# Changing an antibody against a Mycolicibacterium DNA polymerase I sequence

The target's only lysine sits in a loop beside a helical stretch of aspartates and nonpolar residues, and together they form the site for this antibody Fv. The target is DNA polymerase I from Mycolicibacterium, possibly just one domain of it. All structures and outcomes here came from model predictions rather than experiments.

Target: MSLTYTLRVADLPVYTGTFDDADDLAADAILRASTHGTVMLKAGDLAELISPDMASVIDLRLLAPQITVEVSPA

Starting antibody: VH: QVQLQQSGTELVMPGASVKMSCKASGYTFTNNFYHWVKQRPGQGLEWIGSIYPRRGPTSHNEKFKGKATLTVDESSSTAYMQLSSLTSEDSAVYFCSRTHPSFEADFYWGQGTSVTVSS VL: DIVLTQSPAILSVSPGERVSFSCRASQNIDSDLHWYQQRTNESPRLIIKYAKDLESGIPSRFSGSGSGTDFTLSINSVESEDIADYYCQQDYYLPLTFGGGTKLELK

Predicted structure:
């Protein structure tokens, strides 16, 4: 299984990466997002929201700056 | 049994750098977060930053950005922290700790590394 | 950042007394609050995880309660080995944050 995510901060893409494990993807995204603002830590929660079959957009921070993770099958 | 073994006491001069280690044993190194925490004498605990070994992403407390550099060596199951441009404010005990990215609270702490910056 | 406020700063008690430690979070952290004991010259030791779950090997006189923003650690009969500093810590958000600590001492 191959997944690509794009991290967006204030709607600007700041990182894109491809992973073969949803848990590794989630941990990577959370750490990179946390450099831009307070975010929830638990990578397991993020990984559970990821679909292997379809794109997902997940909000990590709703306050400014808004932070989102878009995950899609690669 | 799970262990985090930290490197020994450092006596250093102002302006120098120090690199300390945190060696993990008794479990898989790569699927855990590793955190670094500062405790100055008689003071509380302060998070410095975190790293995930796979791909090596990091996050830092803004106060320590540029001060602390976090790295890992997967082959030796060791996390490292380097502190640069040392001042007396950096004299403290530094702990590493480990958490699992799931909901399980799997907290393990190293014994701490004492750093004394002479003046 | 999530601020954890511990009170009081110092608890002075006699052996056998019940004691309670307070930790208040600046915003909701669900039950992702953990309590640590730190004896002089030792590393912090996890005693309660997820607000109320007693860590293996920790005496049953320790208990934890609360969720959301208000959390309590209790020792129902203090023993001399319990003399230490106690810290709360949250991992609901990054950055990780700690309370300022409460010192437990004997009268």
């Amino acid at each position: 299984m191959s997944l690509t995510y794009t991290l967006r901060v204030a709607d600007l893409p700041v990182y894109t990466g491809t992973f073969d494990d949803a848990d590794d993807l989630a941990a990577d995204a959370i750490l990179r997002a946390s450099t831009h603002g307070t975010v929830m830590l638990k990578a397991g929660d993020l990984a559970e929201l990821i679909s292997p079959d379809m794109a997902s957009v997940i909000d990590l921070r709703l306050l400014a700056p808004q932070i989102t993770v878009e995950v899609s099958p690669a | 049994q799970v262990q985090l073994q930290q490197s020994g006491t450092e006596l250093v001069m102002p302006g120098a750098s120090v690199k300390m280690s945190c060696k993990a044993s008794g479990y898989t190194f790569t699927n855990n977060f590793y955190h670094w925490v500062k405790q100055r004498p008689g003071q509380g605990l302060e998070w410095i930053g975190s790293i995930y070994p796979r791909r090596g992403p990091t996050s830092h407390n803004e106060k320590f950005k540029g001060k602390a550099t976090l790295t890992v060596d997967e082959s030796s199951s060791t996390a490292y922290m380097q502190l640069s441009s040392l001042t007396s404010e950096d004299s403290a005990v530094y702990f590493c700790s480990r958490t699992h990215p799931s909901f399980e609270a799997d907290f393990y702490w190293g014994q701490g590394t004492s750093v004394t910056v002479s003046s | 950042d999530i601020v954890l406020t511990q009170s009081p700063a110092i608890l002075s008690v006699s052996p056998g007394e019940r004691v309670s430690f307070s930790c208040r979070a600046s915003q909701n952290i669900d039950s992702d609050l953990h309590w640590y004991q730190q004896r002089t010259n030792e590393s912090p030791r996890l005693i309660i995880k997820y607000a109320k779950d007693l860590e293996s090997g920790i005496p049953s006189r320790f208990s934890g309660s609360g969720s959301g923003t208000d959390f309590t650690l209790s020792i129902n009969s203090v023993e001399s080995e319990d003399i230490a500093d106690y810290y709360c810590q949250q991992d609901y958000y990054l950055p990780l944050t700690f309370g300022g600590g409460t010192k437990l001492e004997l009268k």

Numbering is sequential along each chain. At the start, the heavy chain mainly faced the target's helical stretch around D24, A27 and L31. The light chain faced the loop from T38 to that lysine, K42.

## Candidate 1: heavy-chain S59P

So here's the deal with S59P: it was predicted to bind far worse than the starting design. In CDR-H2, S59 had rested against target L31 and hydrogen-bonded to S34, while the variant had no reliable pose. Proline restricts the backbone and removes its amide hydrogen, which may have distorted this stretch.

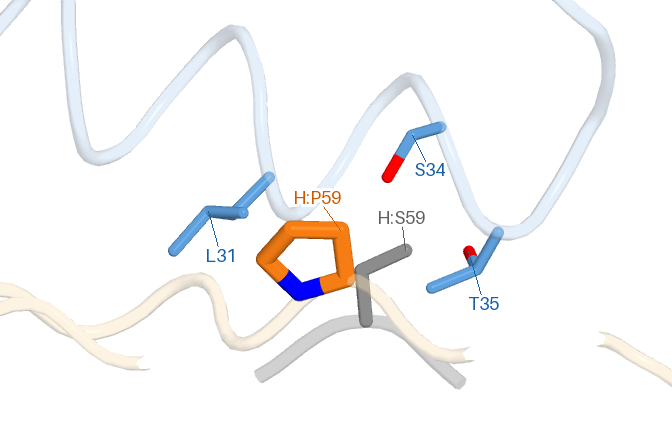
Heavy-chain S59P overlaid on the earlier pose near target L31, S34 and T35, with the old side chain gray, the new one orange and target residues blue. Each close-up shows one of several predicted models, with close polar atoms joined by dashes; the discussion ignores those that don't recur across predictions.

## Candidate 2: heavy-chain Y52V

Against the target, Y52V performed far worse in the prediction than the starting design. This CDR-H2 tyrosine had hydrogen-bonded to target D24 and lain against D24 and A27. With valine, no convincing complex emerged, perhaps because the short side chain could not cover the helix as the ring had.

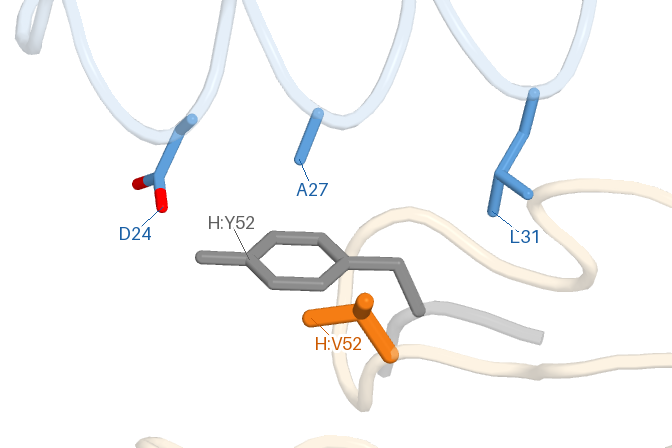
Heavy-chain Y52V on the earlier pose, with target D24, A27 and L31.

## Candidate 3: light-chain L94A

For L94A, predicted binding deteriorated sharply. The CDR-L3 leucine had touched target S34 and L41 and made a backbone hydrogen bond with V39. Alanine could in principle keep that bond, so the loss of a dependable pose more likely reflected missing nonpolar bulk.

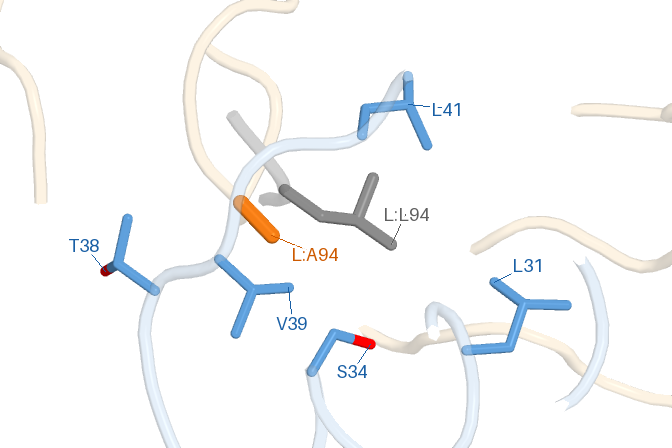
Light-chain L94A on the earlier pose, among target L31, S34, T38, V39 and L41.

## Candidate 4: light-chain Y93D

Basically, Y93D pushed predicted binding steeply downward. Y93, also in CDR-L3, had spread across target T38, V39 and M40, whereas the aspartate variant could not be placed with confidence. A small charged group was probably a poor substitute for a broad ring on this mostly nonpolar loop segment.

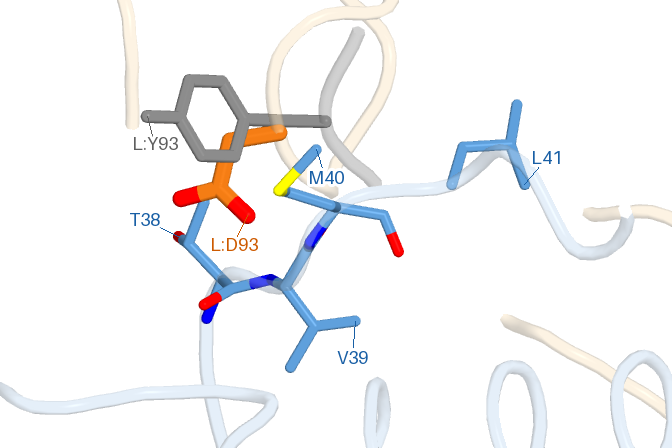
Light-chain Y93D on the earlier pose, beside target T38 through L41.

## Candidate 5: heavy-chain F33I and S59Q, light-chain D32R

This trio was predicted to bind far worse, with no trustworthy pose. Heavy-chain F33, in CDR-H1, had covered target A27, L31 and A43, and S59 had contacted L31 and S34. Light-chain D32, in CDR-L1, had only grazed K42. Losing the ring or placing arginine near that lysine could have hurt, but the effects were inseparable. The starting design remained the best design so far.

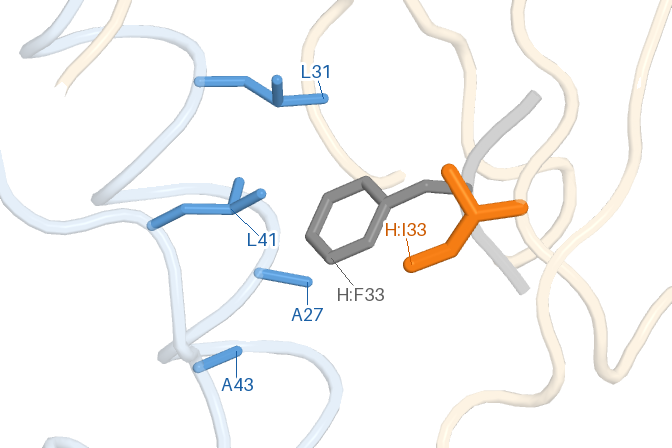
Heavy-chain F33I on the earlier pose, with target A27, L31, L41 and A43.

## Candidate 6: heavy-chain P57V

In the model, P57V performed better against the target than the starting design. At this CDR-H2 position, valine touched the same target residues as proline: D28, L31 and R32. Elsewhere, light-chain D32 settled against K42. The largely unchanged contacts did not clearly explain the gain, though valine may have relaxed the backbone while keeping a compact nonpolar surface. P57V was carried forward.

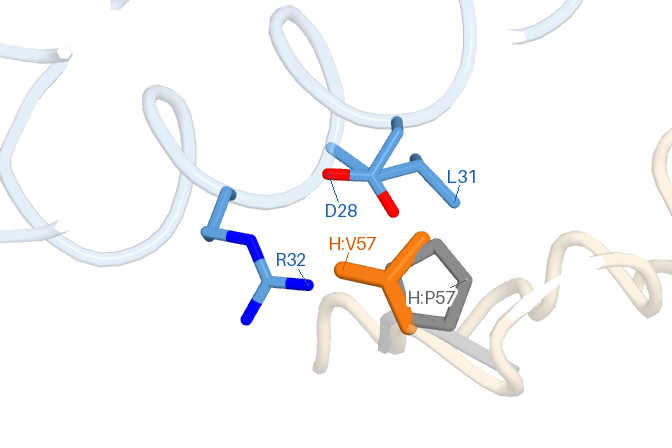
Heavy-chain P57V beside target D28, L31 and R32.

## Candidate 7: heavy-chain R54G

For R54G, computed binding fell far below that of the best design so far. The CDR-H2 arginine had leaned on target D24 and formed a salt bridge with it. Glycine left no credible pose, plausibly because it removed both reach and positive charge at an acidic patch.

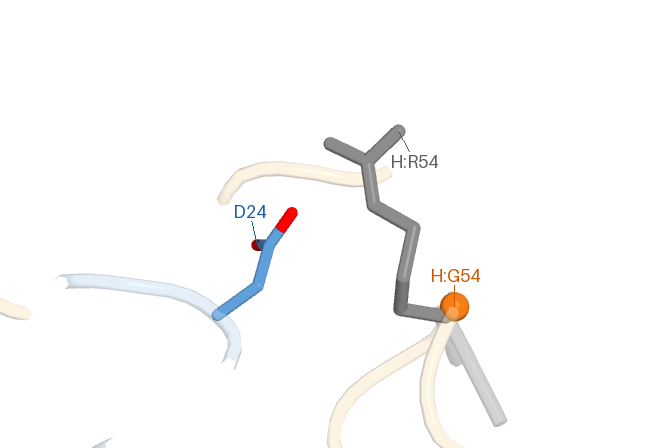
Heavy-chain R54G on the earlier pose, facing target D24.

## Candidate 8: heavy-chain V57K

Basically, V57K sent predicted binding a long way down. Valine had fitted against target D28, L31 and R32, but lysine gave no settled complex. Although D28 offered an opposite charge, a long cationic side chain may have clashed with R32 or covered L31 poorly.

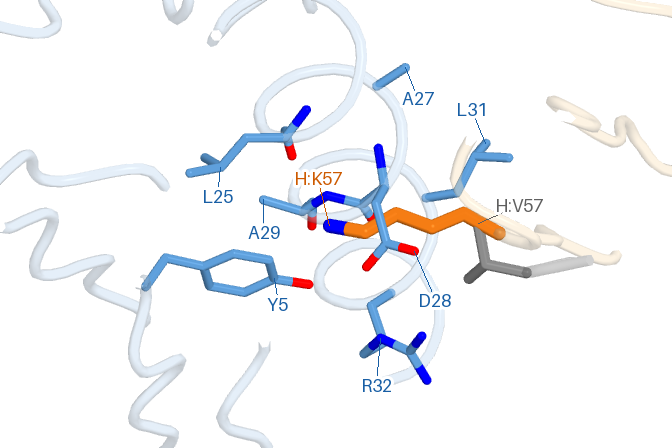
Heavy-chain V57K on the earlier pose, with nearby target residues including D28, L31 and R32.

## Candidate 9: heavy-chain F33Y, R54G and R55T

Here's the deal with these three: the modelled binding was far worse, and the pose was unresolved. F33 had contacted target A27, L31 and A43, while R54 had paired with D24. R55, in CDR-H2, had touched F19 and hydrogen-bonded to the T18 backbone. R54G had already been damaging alone, so this said little about the other changes.

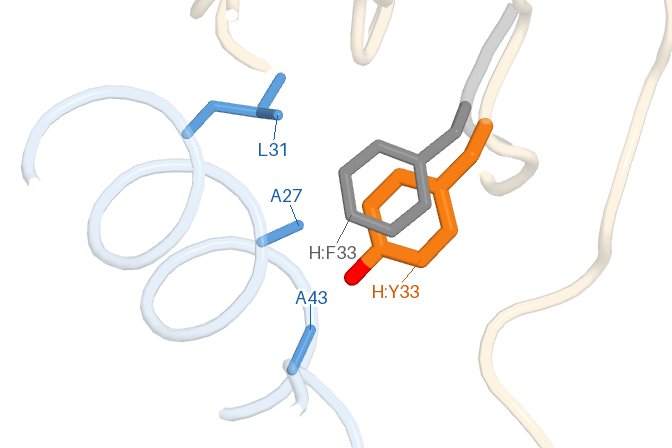
Heavy-chain F33Y on the earlier pose, near target A27, L31 and A43.

## Candidate 10: heavy-chain R54Y, V57K and E104L

This combination was predicted to perform far worse than the best design so far. Previously, R54 had bridged to target D24 and V57 had met D28, L31 and R32, while E104 in CDR-H3 had no consistent contact. No reliable pose remained. V57K could have accounted for that by itself, although tyrosine also removed the charge facing D24.

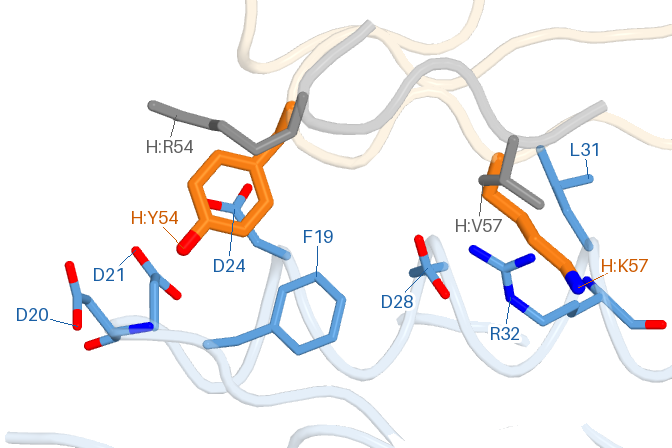
Heavy-chain V57K and R54Y on the earlier pose, with target residues including D24, D28, L31 and R32.

## Candidate 11: heavy-chain F33Y, R55S and E104G

For this variant, predicted binding deteriorated severely. F33 had lain on target A27, L31 and A43, R55 had reached T18 and F19, and E104 had made no lasting contact. The new complex was too uncertain to interpret. Glycine might have loosened CDR-H3, but no single change could be blamed.

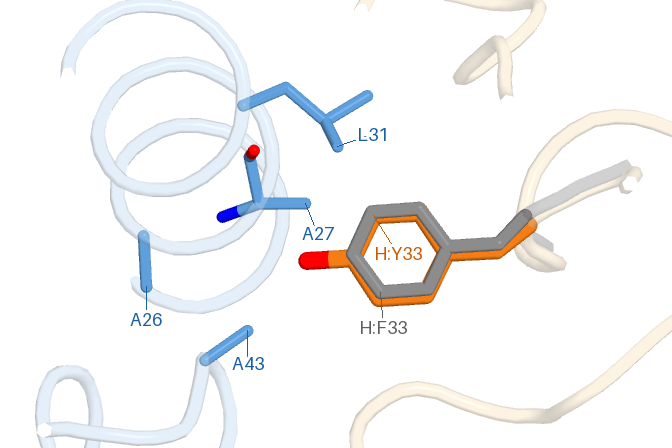
Heavy-chain F33Y on the earlier pose, with target A26, A27, L31 and A43.

## Candidate 12: heavy-chain Y52D and R55G, light-chain Y50K

Basically, this set pushed computed binding far downward, leaving no dependable pose. Heavy-chain Y52 had contacted target D24 and A27, and R55 had engaged T18 and F19. Light-chain Y50, in CDR-L2, only brushed K42 in the best design so far. Aspartate near D24 and lysine near K42 each brought like charges together, a plausible but unisolated cause.

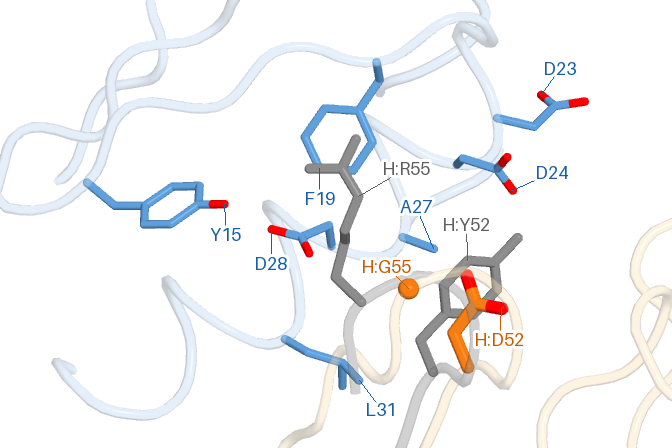
Heavy-chain Y52D and R55G on the earlier pose, with target residues including F19, D23, D24 and D28.

## Candidate 13: heavy-chain R54Q

So here's the deal with R54Q: binding was predicted to be far worse. Arginine's salt bridge to target D24 gave way to an uncertain pose. Glutamine is polar and fairly long but neutral, so this result, alongside R54G, suggested that the positive charge mattered.

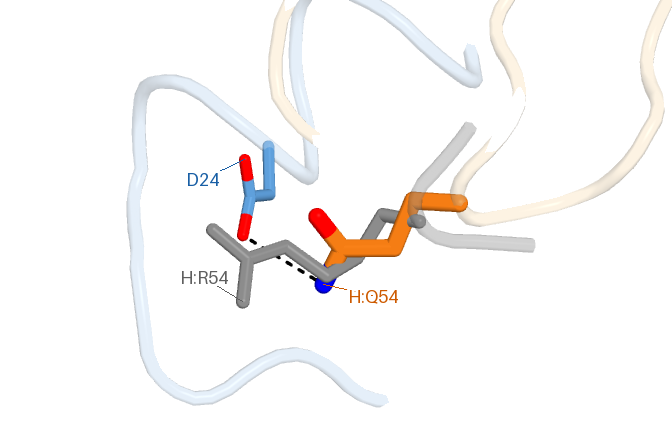
Heavy-chain R54Q with target D24.

## Candidate 14: heavy-chain F33Y, R54G and F107M

Against the target, this variant performed far worse in the model than the best design so far. F33 had covered target A27, L31 and A43, R54 had paired with D24, and F107 in CDR-H3 had no regular contact. No convincing pose was found, and R54G again offered a sufficient explanation.

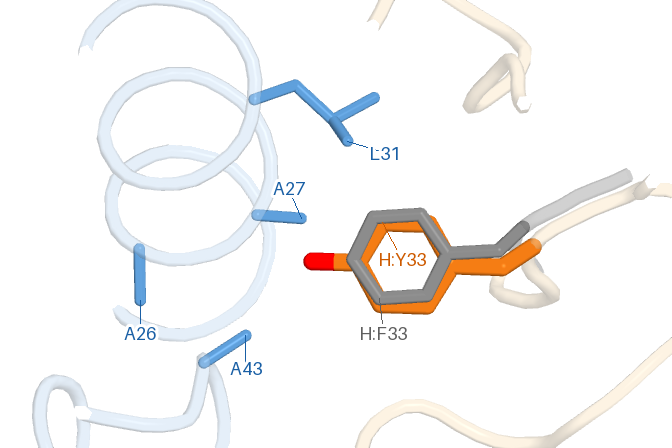
Heavy-chain F33Y on the earlier pose, next to target A26, A27, L31 and A43.

## Candidate 15: light-chain L94F

For L94F, predicted binding improved. In the best design so far, leucine had touched target I30, L31 and S34. Phenylalanine kept L31 and S34 and made a backbone hydrogen bond with V39, while neighboring light-chain Y93 lost its V39 contact. The larger ring may have filled the space between helix and loop better, consistent with the drop seen for alanine. L94F joined P57V.

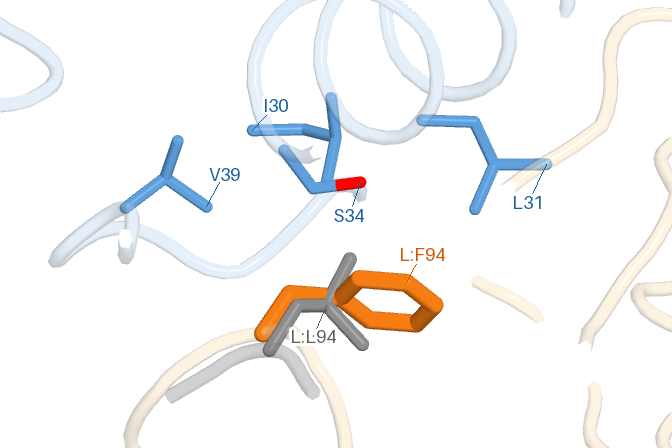
Light-chain L94F among target I30, L31, S34 and V39.

## Candidate 16: heavy-chain F33Y, R55S and S59M

Basically, these changes pushed predicted binding strongly upward. Y33 kept phenylalanine's contacts with target A27 and L31, gave up A43, and hydrogen-bonded to the A27 backbone. S55 exchanged arginine's T18 and F19 contacts for hydrogen bonds to D28 and R32. M59 traded serine's L31 contact and S34 hydrogen bond for packing against S34 and T35.

Other heavy-chain residues shifted too. R54 gained F19 and a salt bridge with D20, and Y52 moved its packing from D24 to D28. V57 lost D28, and P101 lost a backbone hydrogen bond with G44.

The new hydroxyls and flexible methionine seemed to suit the helix's mix of polar and nonpolar groups, but none could take individual credit. F33Y and R55S had also appeared in candidate 11, with E104G and without S59M or light-chain L94F, so context apparently mattered. All three were carried forward.

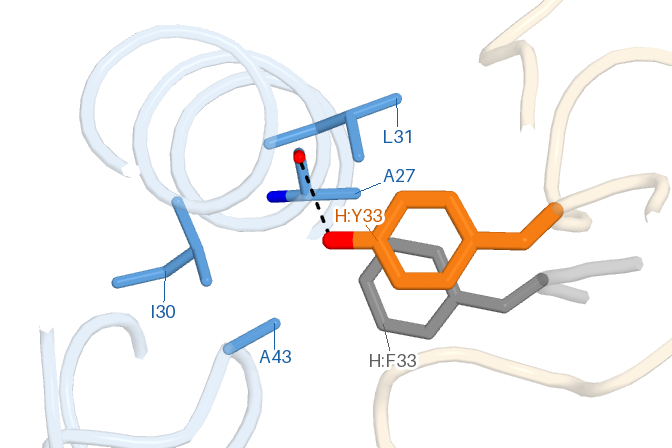
Heavy-chain F33Y with target A27, I30, L31 and A43.

## Candidate 17: heavy-chain M59F

Here's the deal with M59F: it was predicted to bind far worse than the best design so far. Methionine had lain along target S34 and T35, whereas phenylalanine gave no reliable pose. A rigid, wide ring probably fitted poorly where a small or flexible side chain had been accommodated.

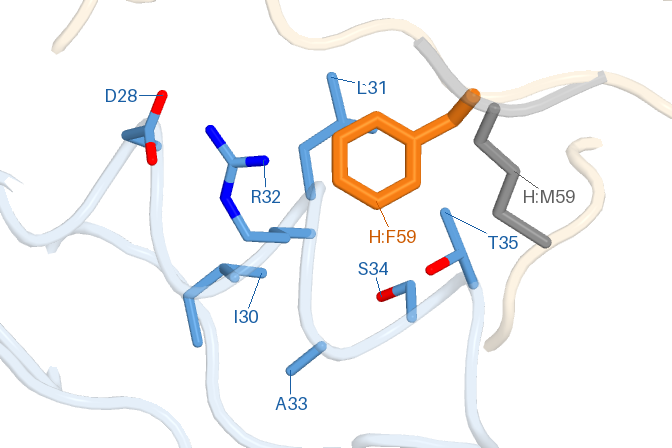
Heavy-chain M59F on the earlier pose, near target residues including L31, S34 and T35.

## Candidate 18: heavy-chain Y52F and P101G, light-chain F94Y

This variant was predicted to perform worse than the best design so far, though it kept a defined pose. Heavy-chain F52 touched target D24, A27 and D28 but lacked tyrosine's hydrogen bond to D24. In CDR-H3, G101 lost proline's contact with A27. Light-chain Y94 met L31 and S34, as phenylalanine had.

Elsewhere on the heavy chain, F103 gained A43 and G44 and V57 regained D28, while R54 lost F19 and S55 lost its bond to R32. The missing hydrogen bonds or a looser CDR-H3 could have explained the decline. These changes were dropped.

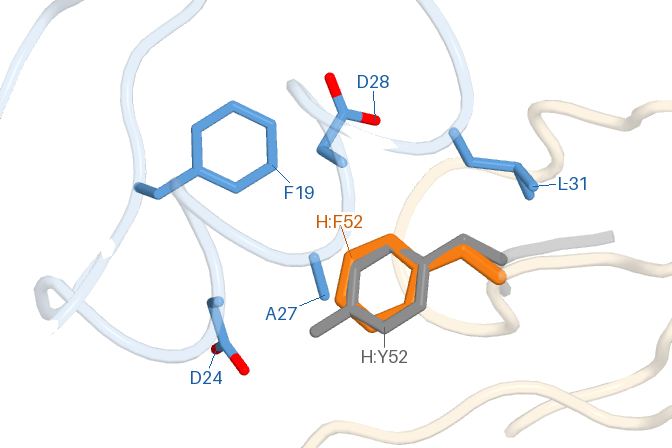
Heavy-chain Y52F with target F19, D24, A27, D28 and L31.

## The final design and the target's preferences

Candidate 16 was the overall best, with a confidently modelled interface and far better predicted binding than the start. It carried heavy-chain F33Y, R55S, P57V and S59M, plus light-chain L94F.

Final antibody: VH: QVQLQQSGTELVMPGASVKMSCKASGYTFTNNYYHWVKQRPGQGLEWIGSIYPRSGVTMHNEKFKGKATLTVDESSSTAYMQLSSLTSEDSAVYFCSRTHPSFEADFYWGQGTSVTVSS VL: DIVLTQSPAILSVSPGERVSFSCRASQNIDSDLHWYQQRTNESPRLIIKYAKDLESGIPSRFSGSGSGTDFTLSINSVESEDIADYYCQQDYYFPLTFGGGTKLELK

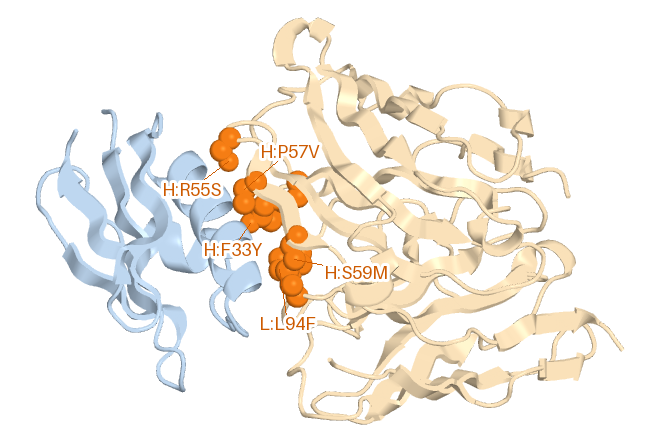
The final complex, with the target pale blue, the antibody pale orange and side chains differing from the start as orange spheres.

On the heavy chain, the predictions favored arginine at 54 for target D20 and D24, aromatic rings at 33 and 52 along the helix, and compact valine at 57 against L31 and R32. Tyrosine at 33, serine at 55 and methionine at 59 were favored as a set.

On the light chain, they favored large rings at 93 and 94, covering target T38 and M40, and L31 and S34, respectively. Target K42 ended up in salt bridges with light-chain D32 and D91 and heavy-chain E104, suggesting that acidic partners suited it.

The predictions argued against neutralizing heavy-chain R54, shrinking heavy-chain Y52, or putting lysine at heavy-chain 57 or proline or phenylalanine at heavy-chain 59. On the light chain, they disfavored replacing the bulky residues at 93 and 94 with small ones.